Fitting a helical minibinder to an ADF-H domain

How does a small protein grip a surface where greasy side chains, bare backbone and charged groups lie side by side? Every polar group it buries gives up water and needs a new partner, and every nonpolar group has to fit. That is the problem posed by our target, an ADF-H domain-containing protein from Serendipita.

Target sequence: MARPYSLSHEQIIDKSCLQATIALIPKDIEAVLRGFRMSSPPTILYVDRKSSSTPTVKLDTNVLDEDEDFSIEALAANLPTAPRVIVLPYKPKGEDFPKIILIDWIPNGCETGSSMLHVGTLPAIERLARNPKVIQITDADELTEETLNAKLRRF

Starting binder, 72 residues: GLELIMEFLDMLQMIFDYLMKVKKEVDEASGGERKQAEENYRKHVKDYAWFIPQEYRKLQRELREEARRKGQ

Modelled complex:
């Protein structure tokens, strides 16, 4: 029947929520996602399952240094072996303007419980961010400008 | 062994329970909200349909490694 990682009755059966979610998305994070625009800084989210019995989406402020220029290389060098959702404006090579993309970072070797919660939370985050292009990365070697541009091509 | 298999089955149960709740929201939605709920359900199913085989392969590797250690 229920297991140690099962969701609480309140988390899943909250009938005031039209869209079920496996993790709580705090109002301040919801606002960041809904208001995300071309001028927004890269935003990195994860599901925290350690701080309370209710898995909760949180900002990861340790991956990127605010004092340094952002680059995909810096992101790739600093991402942990743990699932992350990265929302950022990204200008593909050969295009005039950035578009908002979501990098679904789920590298090999992630702890299963965290990965399960991440996968179940993605749809809500995608919808809040107004359904950006999603690029899944499962191998750290793949997080490169070349890969992102290849996946952003329509052919 | 058995412990690894039980953890995997626990995960599957949690995923199934969650997907049933998402499906219930489709059944309860009306009008334009129903289309969005159906798309949300399909997305969850698609994501977990990718995820579960990945975790099964991880389980297979863990079981082989456990057996190798015990066979030494």
């Amino acid at each position: 029947m229920a297991r140690p990682y099962s969701l609480s009755h309140e988390q899943i059966i909250d009938k005031s929520c039209l869209q079920a979610t496996i993790a709580l998305i705090p109002k301040d994070i919801e606002a960041v996602l809904r208001g995300f625009r071309m001028s927004s800084p890269p935003t990195i989210l994860y599901v925290d399952r350690k701080s309370s019995s209710t898995p909760t989406v949180k900002l990861d402020t340790n991956v990127l240094d605010e004092d340094e220029d952002f680059s995909i290389e810096a992101l790739a060098a600093n991402l942990p072996t743990a699932p992350r959702v990265i929302v950022l404006p990204y200008k593909p090579k050969g295009e005039d303007f950035p578009k908002i993309i979501l990098i679904d970072w789920i590298p090999n070797g992630c702890e299963t419980g965290s990965s399960m919660l991440h996968v179940g939370t993605l749809p809500a985050i995608e919808r809040l961010a107004r359904n950006p292009k999603v690029i899944q990365i499962t191998d750290a070697d793949e997080l490169t400008e070349e890969t992102l541009n290849a996946k952003l091509r329509r052919f | 062994g058995l412990e690894l298999i039980m953890e995997f089955l626990d995960m599957l149960q949690m995923i199934f329970d969650y997907l049933m709740k998402v499906k219930k929201e489709v059944d309860e939605a009306s009008g334009g909200e129903r289309k969005q709920a159906e798309e949300n359900y399909r997305k969850h199913v698609k994501d977990y349909a990718w995820f579960i085989p990945q975790e099964y392969r991880k389980l297979q590797r863990e079981l082989r490694e456990e057996a190798r250690r015990k066979g030494q």

All structures and binding effects here are computed predictions; none comes from a laboratory measurement. Mutations are always in the binder, and each variant is built on and compared with the best design so far, the current lead.

We begin with E25P, in the binder's first helix, where the glutamate rests against target L18. Would this variant bind more weakly than the starting design, or more strongly?

Prediction: stronger, most likely, and it becomes the current lead. The proline makes no lasting contact, and binder Q36 loses touch with target R127, so the contacts do not explain the gain. Removing a charge beside a leucine may help.

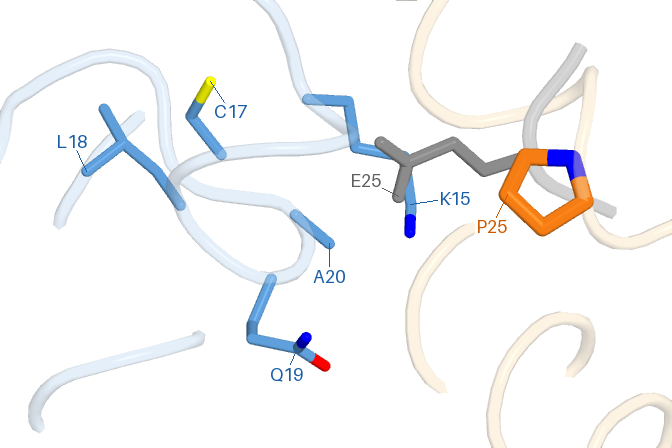
E25P near target C17, L18 and Q19, with the old side chain gray, the new one orange and target residues blue, as in every close-up. These views use one predicted model apiece and draw its polar contacts as dashes; a bond that most other predictions lack is treated as absent in the text.

One turn back, K21L replaces a lysine lying against target I12. Which word fits its binding, stronger or weaker?

Prediction: far weaker, with no reliable bound structure. Leucine would seem a natural neighbor for isoleucine, and the cause is unclear.

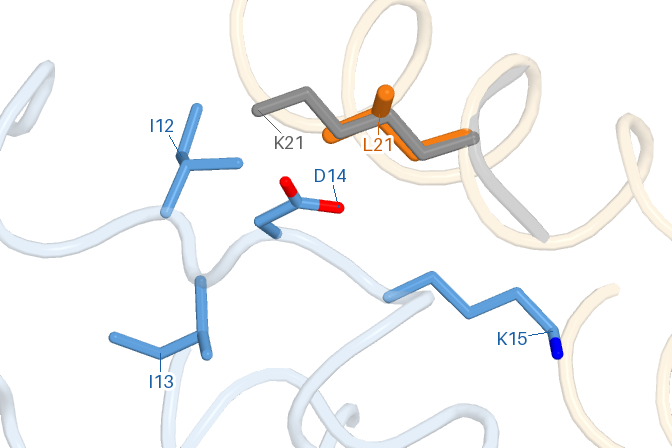
K21L overlaid on the earlier pose, near target I12, I13 and D14.

Next comes D10V+Y48W. Binder D10 has no steady partner in the current lead. Y48, in the second helix, lies on target V119 and G120 and hydrogen-bonds to the backbone of target M116 and G120. What is the pair likely to do to binding?

Prediction: diminish it greatly, leaving no dependable pose. Tryptophan is bulkier and lacks tyrosine's hydroxyl, a plausible cause, though D10V may contribute.

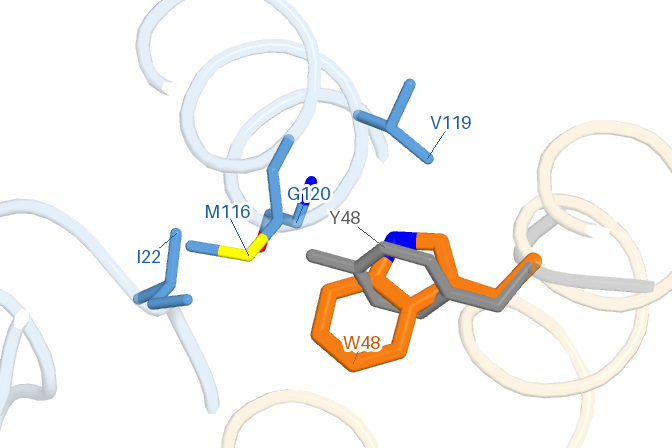
Y48W overlaid on the earlier pose, with target M116, V119 and G120.

Y48V changes that same tyrosine alone. Would binding be weaker or stronger?

Prediction: much weaker, most likely, and again the binder finds no convincing placement. Glycine leaves the target helix's backbone exposed, and tyrosine can both cover it and bond to it. Valine presumably does neither.

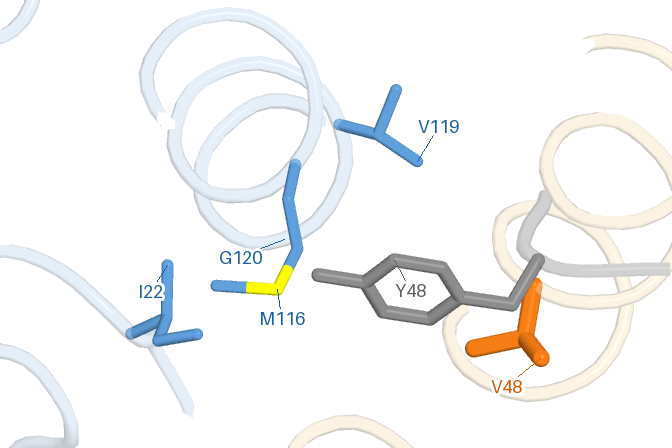
Y48V overlaid on the earlier pose, with target M116, V119 and G120.

H44N alters a second-helix histidine that sits against target P123. Stronger or weaker?

Prediction: far weaker, with no trustworthy pose. A flat ring stacks well on proline, and the smaller amide may be a poor substitute.

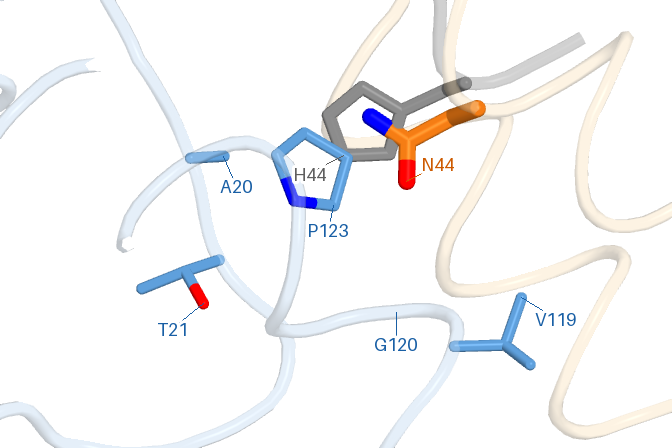
H44N with target V119, G120 and P123.

M14F+Q54R changes both helices. Binder M14 touches target L7 and M116, while Q54 has no regular partner. What should happen to binding?

Prediction: it likely improves, and this becomes the current lead. The binder shifts, and F14 meets target I22, M116 and L117. R54 lies on target I106 and hydrogen-bonds to the backbone of I106 and P107, while binder N40 gains a hydrogen bond to target R127. A ring filling a greasy hollow and an arginine reaching loop carbonyls are both plausible benefits, but we cannot separate them.

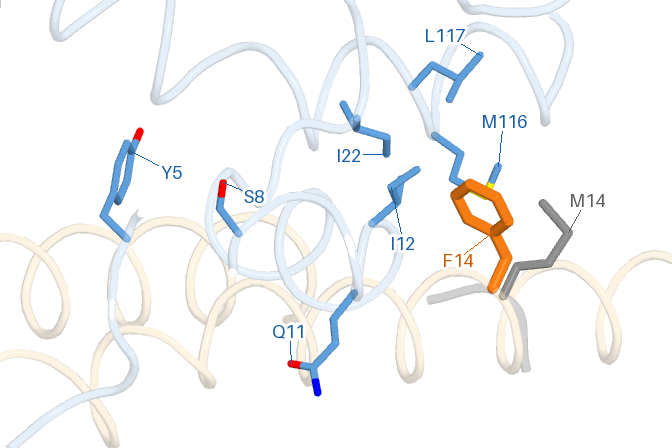
M14F with target Y5, I22, M116 and L117.

P25Q replaces the proline, which now nestles against target L18. Would the variant bind more weakly than the current lead, or more strongly?

Prediction: much more weakly. Glutamine finds no stable contact, the binder moves, and N40 loses its bond to target R127. This spot may prefer a nonpolar residue, or proline may shape the helix usefully.

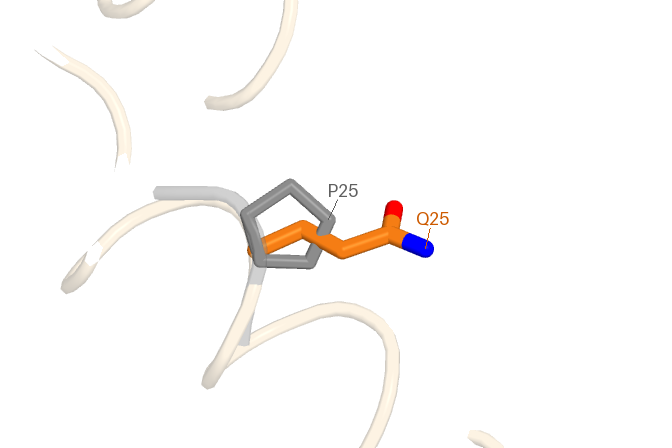
P25Q with the old binder overlaid on the new pose and no target residue near enough to draw.

Consider Y48K+F51V. Binder Y48 still bonds to the target helix's backbone, and F51 covers target I106, S115, M116 and V119. Stronger or weaker?

Prediction: far weaker, without a credible bound structure. Two rings disappear and a charge arrives at a largely nonpolar patch. Either mutation could be responsible.

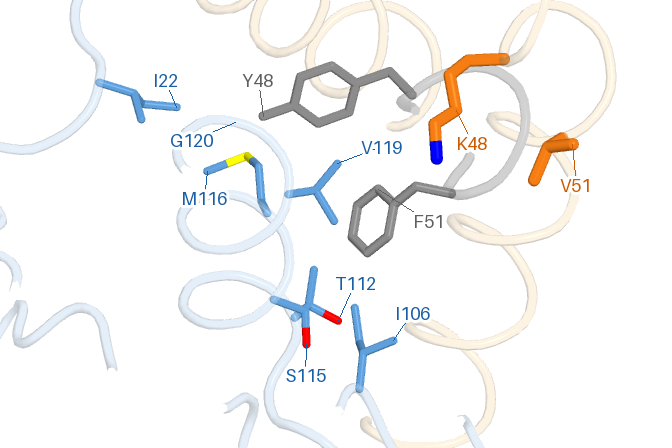
Y48K+F51V overlaid on the earlier pose, with target I106, S115, M116, V119 and G120.

In K21L+Y48T, the lysine being replaced only grazes target A20, and the tyrosine is the one lying over target V119 and G120. What is the likely effect on binding?

Prediction: a severe loss, with no settled pose. Threonine has a hydroxyl, but probably holds it too close to its own backbone to stand in for tyrosine's. K21L clouds the attribution.

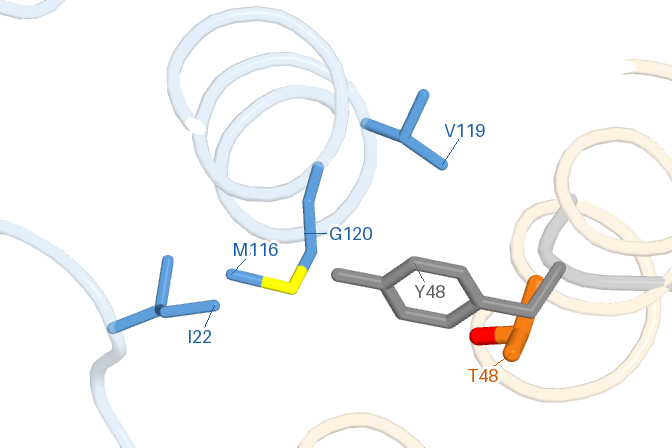
Y48T overlaid on the earlier pose, with target M116, V119 and G120.

W50Y+F51R changes adjacent rings. Binder W50 rests on target I106, Q136 and T138, and F51 on the patch around target M116. Would this bind more weakly or more strongly?

Prediction: much more weakly, most likely; no reliable complex emerges. Burying arginine against methionine and valine should be costly, and tyrosine offers less surface than tryptophan, but neither mutation is tested alone.

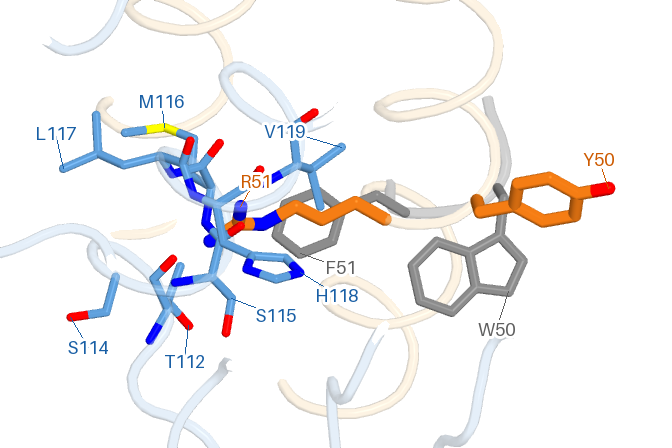
W50Y+F51R overlaid on the earlier pose, with target S115, M116 and V119.

K24Q+F51I pairs a lysine that has no consistent target contact with that same phenylalanine. Which word applies, stronger or weaker?

Prediction: weaker. Q24 stays free, and I51 keeps target S115, M116 and V119 but misses I106. Binder Y48 and I52 now lean on target M116, and R54 bonds to target N108. Meanwhile binder F14 leaves target M116, and H44 loses a hydrogen bond to the backbone of target G120. Isoleucine probably has suitable chemistry but too little reach, although K24Q may play a part.

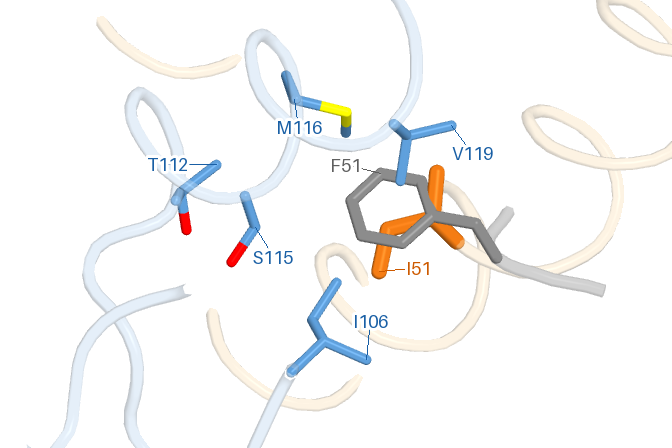
F51I with target I106, S115, M116 and V119.

Now take K21L+D47Y. Binder K21 just brushes target A20, and D47, in the second helix, sits near the like charge of target E126. What is this likely to do to binding?

Prediction: enhance it, giving a new current lead. Y47 lies across target L122, P123 and E126 and hydrogen-bonds to E126. L21 lightly touches target H9, I12 and A20; binder D17 picks up target H9, while R54 stops packing against target I106. Trading repulsion for a hydrogen bond and nonpolar contact is the likeliest explanation, though D47Y is not isolated. Notice that K21L, so damaging alone in an earlier lead, is accommodated here.

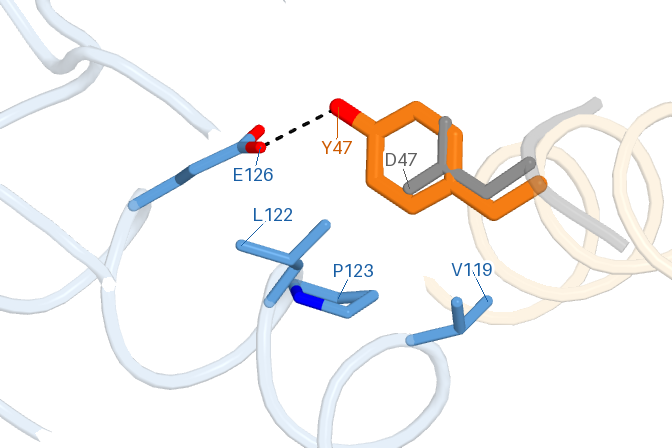
D47Y with target L122, P123 and E126.

In F14A+Y48I, the phenylalanine starts among target L7, I12, I22 and M116, and the tyrosine on target V119 and G120. Would binding be weaker or stronger?

Prediction: far weaker, with no believable pose. Alanine probably leaves a cavity, and isoleucine's side chain cannot hydrogen-bond, so both helices may lose their footing.

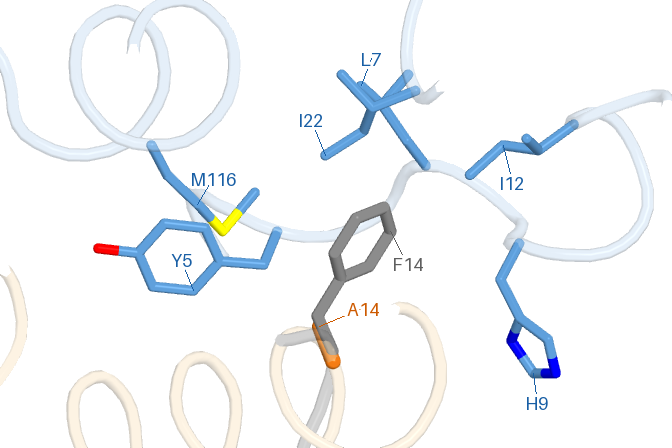
F14A overlaid on the earlier pose, with target L7, I12, I22 and M116.

K43T+Y48I combines the same tyrosine mutation with one at a lysine that touches target P123 and forms a salt bridge with target E126. Stronger or weaker?

Prediction: weaker, though a bound pose survives. T43 keeps target P123 but loses the salt bridge, and I48 only skims target V119, without the backbone bonds. Binder Y47 spreads onto target V119 and W50 bonds to target Q136, perhaps compensating in part.

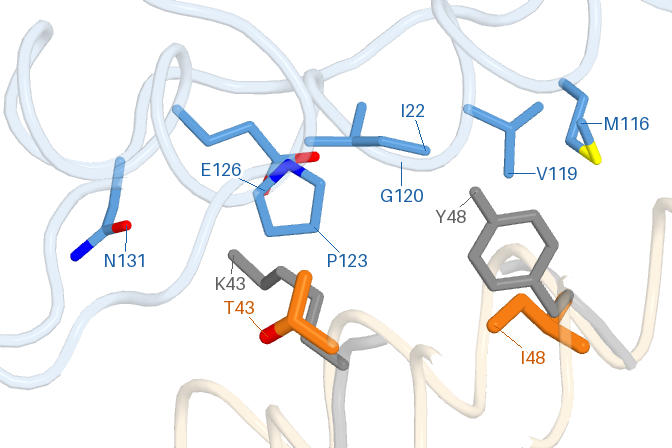
K43T+Y48I with target V119, G120, P123 and E126.

L21V shortens the leucine that lightly touches target H9, I12 and A20. What is it likely to do to binding?

Prediction: little or nothing, so the current lead stays. Valine settles against target I12 and A20, and binder F14 gains target Y5, while binder D17 loses target H9. These changes may simply cancel.

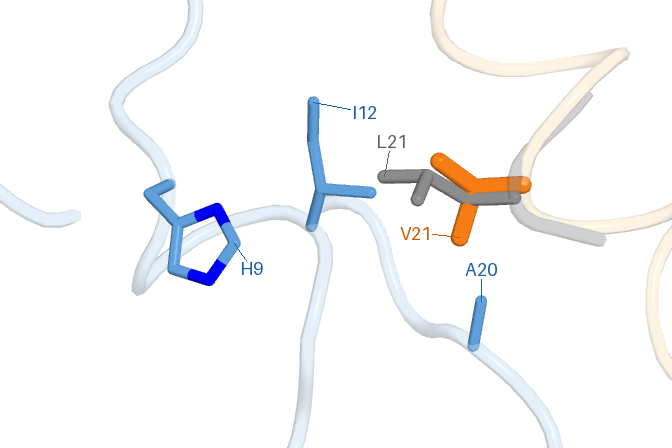
L21V with target H9, I12 and A20.

P25I+Q36V replaces the proline, now against target C17 and L18, and a second-helix glutamine with no fixed partner. Would it bind more weakly or more strongly?

Prediction: probably neither; it is roughly equal and is not carried forward. I25 contacts target I12, L18 and A20, and V36 grazes target C17, L18, Q19 and R127. Binder F14 and Y18 add contacts, but D10 loses a salt bridge to target R3 and D17 parts from target H9. Proline appears replaceable by another nonpolar residue, at least alongside Q36V.

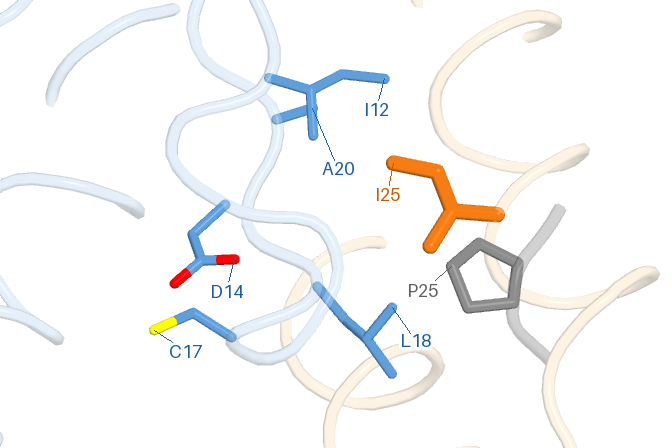
P25I with target I12, L18 and A20.

The best design overall carries M14F+K21L+E25P+D47Y+Q54R. It is predicted to bind far better than the starting design, and its interface is modelled with confidence.

Final binder: GLELIMEFLDMLQFIFDYLMLVKKPVDEASGGERKQAEENYRKHVKYYAWFIPREYRKLQRELREEARRKGQ

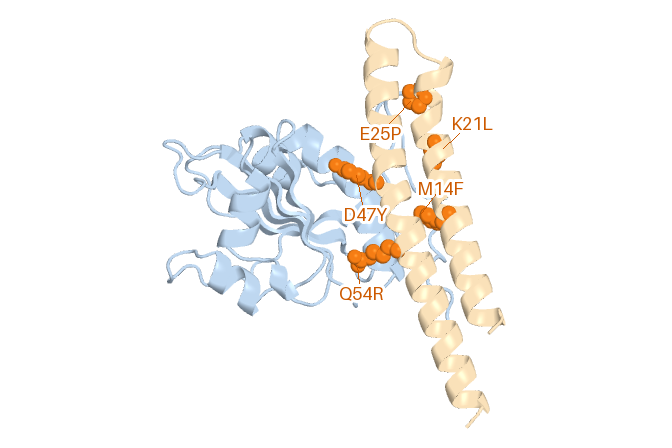
The final complex, with the target pale blue, the binder pale orange and side chains that differ from the start as orange spheres.

So what does this target want? The predictions favor rings along the target helix running from T112 to R127: tyrosine at binder 48 to cover G120 and bond to backbone, histidine at 44 against P123 and, less firmly established, phenylalanine at 51 over M116 and V119. The favored design also fills the hollow by target I22 with F14, beside binder Y18, whose own backbone hydrogen bonds are never put to the test. Its W50 covers target I106.

Around that core, the predictions favor complementary polar groups: lysine at binder 43 and tyrosine at 47 facing target E126, and arginine at 54 reaching loop backbone, though all are judged in paired mutations. Modest nonpolar residues suit binder 25 and, in the final setting, 21. The things to avoid, by these predictions, are replacing Y48, shrinking the central rings, burying charge among them, putting a long polar side chain at 25 and setting an acid opposite target E126.